The target is Methyltransferase type 11 from Micromonosporaceae.

Target sequence: MAEASEQARKVDVVLGEGDKNLLYDTVTGPIWRKAVYEPVHGGWEFTNIAGARLLDAVATMFRIGPLTHVLEFCSGTGAVARYLNQRAGCSVTGVELNSVQLATARRARAEAGPGLARVSFVEGDVTRWQPDRLYDLALVIDSLTLLSDPVAALRNARRALCSEGWLIFSDTAAGPRMTADTERQAWDLDGLRPLPRHPGTVDLFASAGMTDVHTIDATDTAVDCFQTIAAALTDRADELAAVATAEELADWHVSTHFYLDAYRTRQLTYWHGCARRPRRASSPTAA

Starting minibinder sequence: SGLFDGLFPDSDDELDKDFVAMLNSKHNHLVDEANELLQQVEKLEKSGENPKWLKEYQKIYKQLLEEIKEILKQAAEALKIYEEERKIRLAKR

Predicted starting complex, target first:
């Protein structure tokens, strides 16, 4: 208890310390609603870039249905879990360490009653989390870049998968034009550590013991996402000024233009992908 | 431990063990979900509150029972295949 509680506090301090906290402190507020959820995601409260189109593709590709048990790491306010359950009827367990986002996810579940009966959320640090069950699929959506030890999280997800089960991810990686200034700014703005430049990201999953890594460059999706946010911040400026401070809006303009430029110039790239938990060999010496 | 322990009684194959672990996990997930829903159904039946939610919980509970039946069917089919493969191995001697 004390060791896990101490580590949880250290992670919270790192994630919230000095950052702009766009992902953690304000996700229920009016800027996210008017500049992100409505214009980018059709009103769904996805804090990730990929949104519903990735989840629709995943549900089809992996034939997600009522017998599927899905694990989501870093589930946040639960939007991904709720969407997937509504889309496919599957069971979803979300693991989240941030107490504010976890409380938001649990409140939405309680208010929906039977509508979210198959969605549940547990408190946990995914870098230390111990699976108590096996899952058919694991999701790690736009969250590996926020972890101090993403390989540990991937190993824990692998251990939670059935043999030959799949992990699906989306996240930002260093691009071919990455600069030290861009790396520093991503950290200063959001505590974001891009995944290694390809093919280093593939090697990351291999180092966690995953195989059959498949990736798709989705950087244009990230460009489109931040173009849409930038347009909303300008087009809805009067609405936003009525419900947000000038400092908050200035921070959003700075962050949005940083990411838009970084993705357009390929200093940052955005990827979708999957990786498989390999079958165990029958030999005692297999690893 | 799980309901499907011993499904393949004379197998030492790690692939068979992985399959049994998967079936047990799926079954245990579904049973836990079904028990939680049954508790909600019983609560609403006694209170008489929120008949719309009662009906919705009952529908999901019935769906979960059908999924448990599907897991049992998958176990039965896997055992059938295992027994046929065993017969083929013995016949080749």
């Amino acid at each position: 208890m004390a060791e896990a509680s101490e580590q949880a506090r250290k992670v919270d301090v790192v994630l919230g310390e000095g950052d702009k906290n766009l992902l953690y402190d304000t996700v229920t507020g009016p800027i996210w609603r008017k500049a992100v959820y409505e214009p980018v995601h059709g009103g769904w409260e996805f804090t990730n870039i990929a949104g519903a189109r990735l989840l629709d593709a995943v549900a089809t590709m992996f034939r997600i249905g009522p017998l599927t048990h899905v694990l989501e790491f870093c589930s946040g306010t639960g939007a991904v879990a709720r969407y997937l359950n509504q889309r496919a009827g599957c069971s979803v367990t979300g693991v989240e360490l941030n107490s504010v986002q976890l409380a938001t996810a649990r409140r939405a579940r309680a208010e929906a009653g039977p509508g979210l009966a198959r969605v549940s959320f547990v408190e946990g640090d995914v870098t230390r989390w111990q699976p108590d069950r096996l899952y058919d699929l694991a999701l790690v959506i736009d969250s590996l870049t926020l972890l101090s030890d993403p390989v540990a999280a991937l190993r824990n997800a692998r251990r939670a998968l059935c043999s030959e089960g799949w992990l699906i991810f989306s996240d930002t990686a260093a691009g071919p034009r990455m600069t030290a200034d861009t790396e520093r700014q991503a950290w200063d703005l959001d505590g974001l550590r891009p995944l290694p430049r390809h093919p280093g990201t593939v090697d990351l999953f291999a180092s966690a013991g995953m195989t059959d890594v498949h990736t798709i460059d989705a950087t244009d999706t990230a460009v489109d996402c931040f173009q849409t946010i930038a347009a909303a911040l300008t087009d809805r400026a009067d609405e936003l000024a009525a419900v947000a401070t000038a400092e908050e809006l200035a921070d959003w303009h700075v962050s949005t233009h940083f990411y838009l430029d970084a993705y357009r110039t390929r200093q940052l790239t955005y990827w979708h992908g999957c990786a498989r938990r390999p079958r165990r060999a029958s030999s005692p010496t297999a690893a | 431990s799980g309901l499907f322990d011993g499904l393949f009684p004379d197998s030492d194959d790690e692939l068979d063990k992985d399959f049994v672990a998967m079936l047990n996990s799926k079954h245990n997930h579904l049973v836990d979900e079904a028990n939680e829903l049954l508790q909600q159904v019983e609560k609403l039946e006694k209170s008489g509150e929120n008949p719309k939610w009662l009906k919705e919980y009952q529908k999901i509970y019935k769906q979960l029972l059908e999924e448990i039946k599907e897991i049992l069917k998958q176990a039965a089919e896997a055992l059938k295949i295992y027994e046929e493969e065993r017969k083929i191995r013995l016949a080749k001697r």

All structures and binding outcomes here are computed predictions, and none has been measured.

## Position 33

Does predicted binding go up, go down or stay flat after E33R? It goes far down. E33, on the binder's first helix, forms a salt bridge with target R118, while the mutant has no reliable bound arrangement. Reversing the charge probably turns an attraction into a repulsion. The starting sequence remains the working design, the best so far.

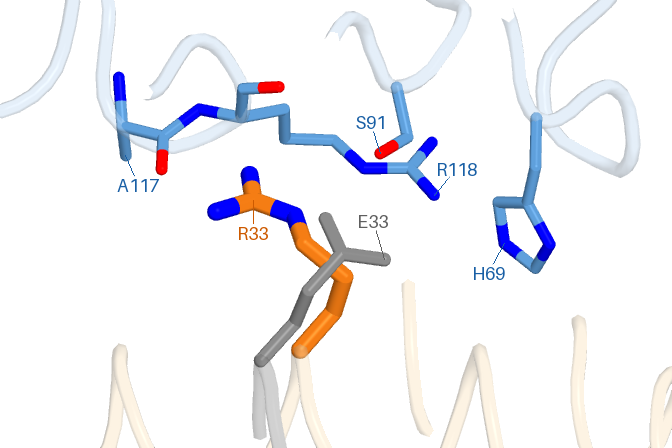
E33R laid onto the earlier design's pose, with the old side chain gray, the new one orange, and target H69, S91, A117 and R118 blue. The close-ups each come from a single predicted structure, whose polar contacts are dashed; the text counts only contacts that most of the models share.

## Position 60

Would you expect I60T to make a stronger or weaker binder? Neither, as the prediction is comparable to before. I60, on the binder's second helix, rests against target P114. Threonine gives up that contact and only grazes target R118, which suggests that this position can tolerate a smaller side chain. The working design keeps I60.

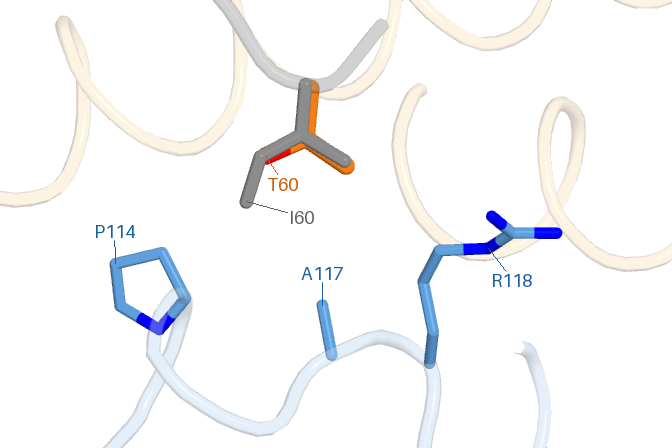
I60T beside target P114, A117 and R118.

## Position 26

Should you prioritize K26Y when choosing binders to make? No, predicted binding falls sharply. From the binder's first helix, K26 forms a salt bridge with target D136, hydrogen-bonds to the backbone of target L67 and lies against target H69. The mutant cannot be placed on the target with confidence. A rigid, neutral ring is probably a poor substitute for lysine's flexible chain and charged tip, so K26 stays.

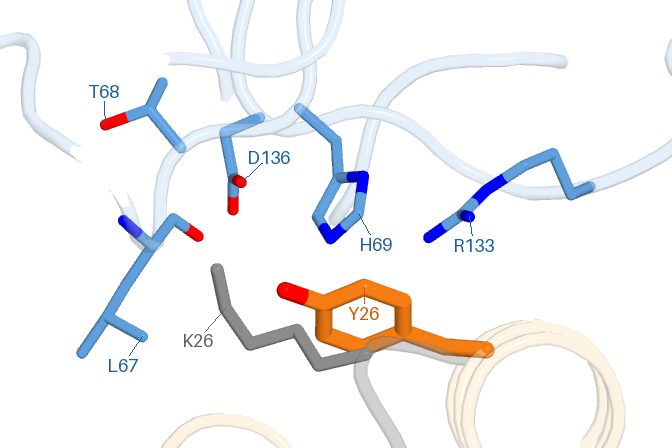
K26Y among target L67, T68, H69, R133 and D136.

## Position 53

Which way does modelled binding move after W53T, if at all? It goes down. W53, on the binder's second helix, spreads across target E111, A112, G113 and P114, whereas threonine reaches only P114. This stretch seems to reward the coverage of a broad ring, and the working design retains tryptophan.

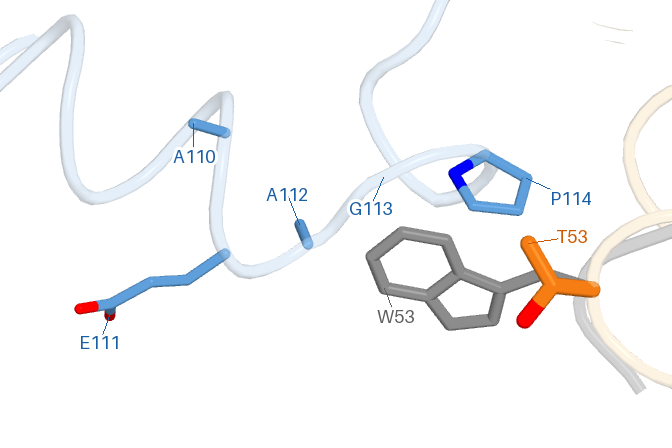
W53T alongside target residues A110 through P114.

## Position 13

Is the D13H mutant a stronger or weaker binder? It is predicted to be about the same. D13 sits in a binder loop and just brushes target S282, and histidine finds no lasting contact. There appears to be little here to lose, and the mutation is not carried forward.

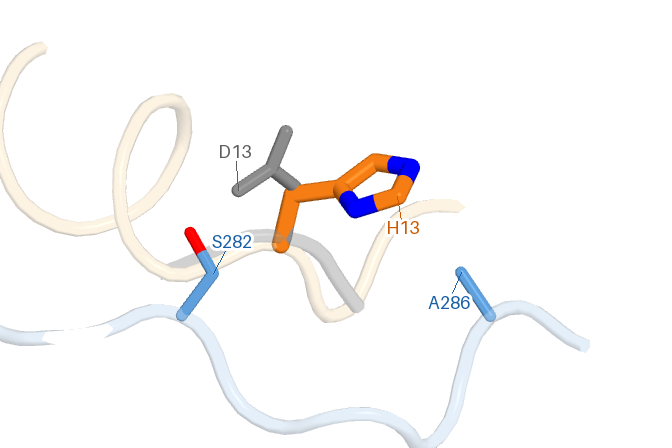
D13H with target S282 and A286.

## Position 32

Does D32Y deserve priority? No, computed binding falls. D32, on the binder's first helix, forms a salt bridge with target R133, which the uncharged tyrosine only skims. Elsewhere, binder K26 loses contact with target H69, and binder E36 loses its salt bridge to target R109. Binder L15 and D18 gain packing against target S282 and R280, respectively, but this apparently cannot offset the lost charge pairs. D32 stays.

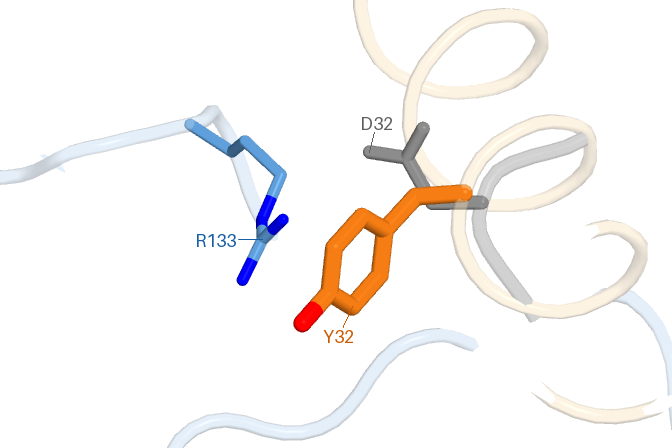
D32Y next to target R133.

## Position 57

Is predicted binding up, down or flat after Y57I? It is down by a large margin. Y57, on the binder's second helix, covers target G113 and P114, while isoleucine meets only P114. Glycine leaves its backbone exposed, and a flat ring probably fits there better than a branched chain. Other shifts may contribute: binder D18 loses its hydrogen bond to target S163, and binder H29 trades contact with target Y135 for a hydrogen bond to target S91. The working design keeps tyrosine.

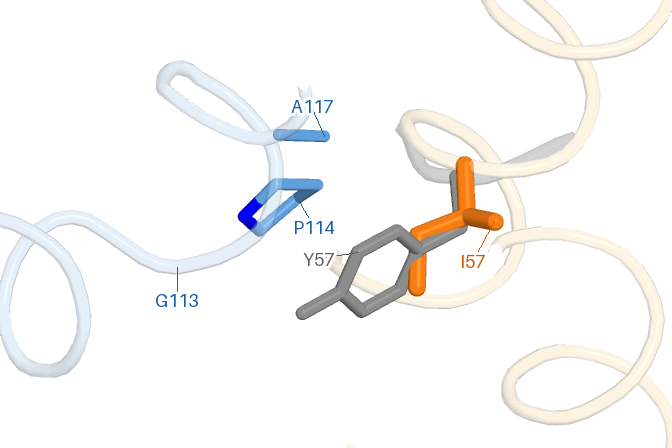
Y57I with target G113, P114 and A117.

## Position 60 again

If I60W were made, would you call the result stronger or weaker? The prediction is much weaker. Where isoleucine sits against target P114, tryptophan leaves the binder without a dependable binding mode. Since the smaller threonine is tolerated here, the likely problem is too much bulk. I60 remains.

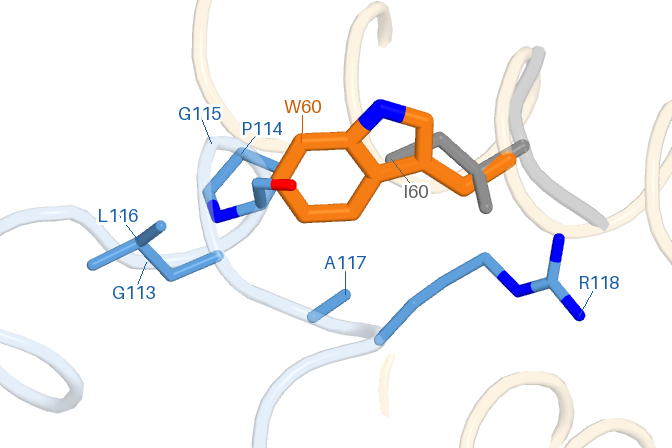
I60W laid onto the earlier design's pose, with target residues G113 through R118.

## Position 70

Is there reason to move E70H up your list? Not particularly, as expected binding hardly changes. E70, on the binder's second helix, leans on target L67, and histidine makes only glancing contact there. Loosening this contact seems to cost little, and the working design is unchanged.

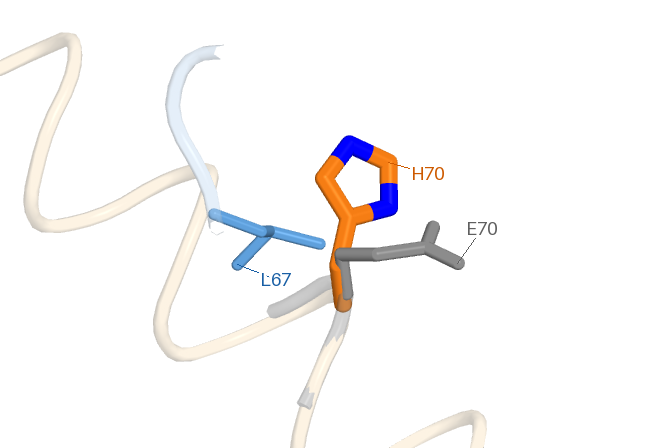
E70H near target L67.

## Position 64

Does modelled binding rise, fall or hold after L64D? It falls steeply. L64, on the binder's second helix, lies against target R118, and the mutant yields no trustworthy complex. Aspartate might look like a natural partner for arginine, but arginine also has a hydrocarbon stem. Leucine probably supplies nonpolar contact that a short, charged side chain cannot, and aspartate also tends to destabilize helices. L64 is retained.

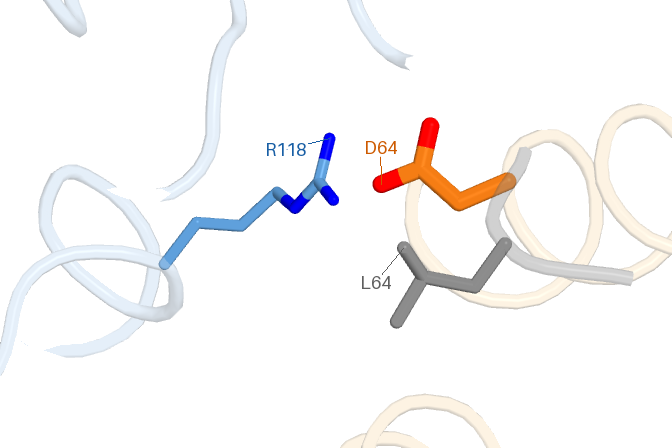
L64D laid onto the earlier design's pose, beside target R118.

## Position 37

Would L37V give a stronger or weaker binder? It is predicted to be stronger. At this position on the binder's first helix, both leucine and valine only graze target A117. Elsewhere, binder H29 gains a hydrogen bond to target S91 and loses contact with target Y135. That exchange also occurs with Y57I, so the contacts do not explain the gain. L37V joins the working design.

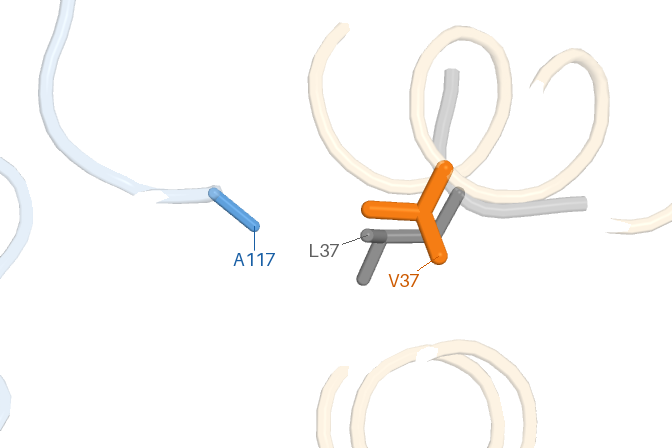
L37V near target A117.

## Position 67

Should you prioritize adding E67L? Yes, predicted binding rises. In the working design, E67 on the second helix contacts target P66 and L67 and forms a salt bridge with target R118. Leucine gives up the bridge but keeps both nonpolar neighbors, which probably suit it better than they suit a carboxylate. Binder H29 also regains contact with target Y135, while binder E33 loses a hydrogen bond to target S91. The working design becomes L37V/E67L.

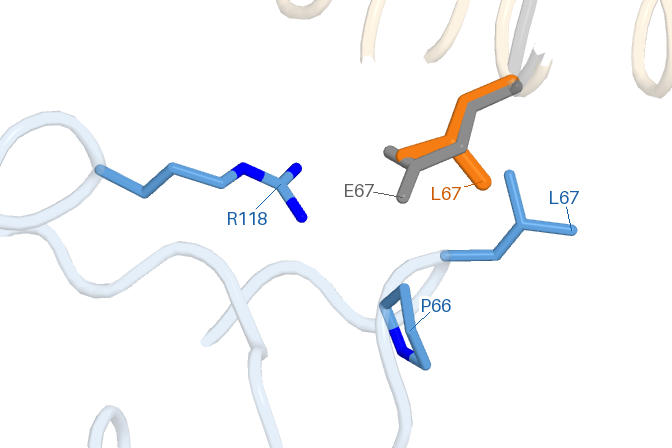
Binder mutation E67L with target P66, L67 and R118.

## Position 56

Is computed binding up, down or flat after E56S? It is essentially flat. Glutamate and serine both meet target P114 from the binder's second helix, so neither length nor charge seems important to this contact. The working design keeps E56.

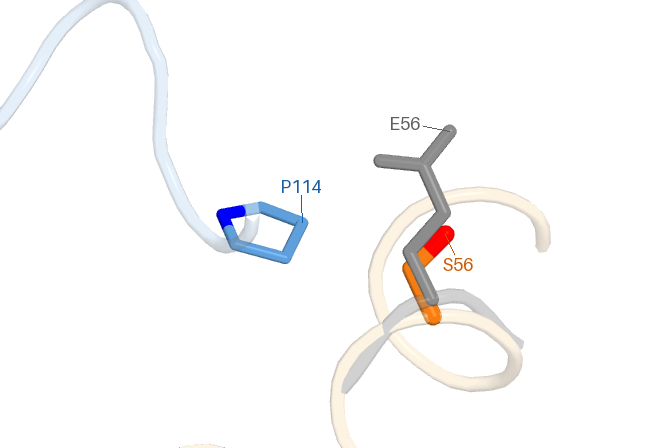
E56S beside target P114.

## Position 71

Would you expect stronger or weaker binding from I71A? The prediction is stronger. I71, on the binder's second helix, presses against target L67, which alanine scarcely reaches. Elsewhere, binder L15 gains contact with target R280, binder L30 meets target H69, and binder E85 forms a salt bridge with target R279. In exchange, binder D18 loses its hydrogen bond and packing with target S163, and binder K26 loses its hydrogen bond to the backbone of target L67. The smaller side chain may let the helices settle more favorably overall. I71A is carried forward.

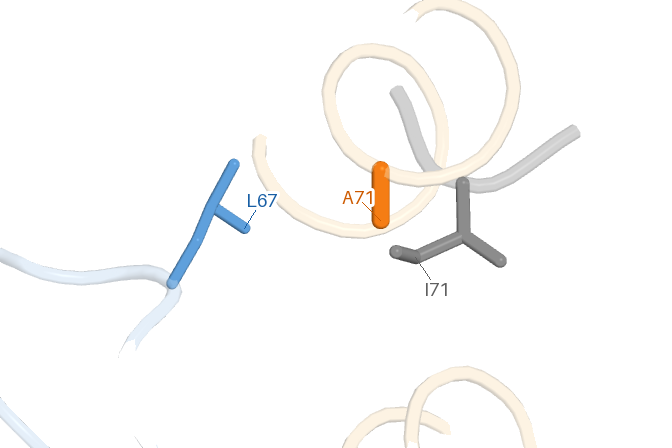
I71A next to target L67.

## What the target favors

The best design overall is L37V/E67L/I71A, with a confidently modelled interface and far better predicted binding than the start.

Final sequence: SGLFDGLFPDSDDELDKDFVAMLNSKHNHLVDEANEVLQQVEKLEKSGENPKWLKEYQKIYKQLLELIKEALKQAAEALKIYEEERKIRLAKR

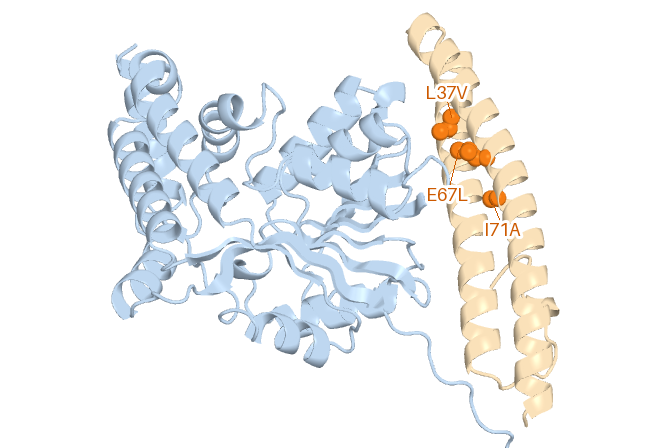
The whole final complex, with the target pale blue, the binder pale orange and the side chains changed by L37V/E67L/I71A as orange spheres.

On the binder's first helix, the predictions favor charges that complement the target: K26 for target D136, D32 for target R133 and E33 for target R118. Binder E14 and D18 also pair with target R280, binder E36 pairs with target R109, and binder H29 nestles among target H69, R133 and Y135, though no mutant tests these positions directly.

On the second helix, they favor aromatic rings at 53 and 57 over target G113 and P114, leucine at 64 against target R118, and leucine at 67 against target P66 and L67. Smaller residues do better at binder positions 37 and 71, where valine and alanine are preferred, while positions 13, 56 and 70 tolerate the mutations tried.

The predictions argue against removing or reversing the binder's charges at 26, 32 and 33, replacing its rings at 53 and 57 with small branched side chains, putting aspartate at 64, or crowding position 60 with something as large as tryptophan.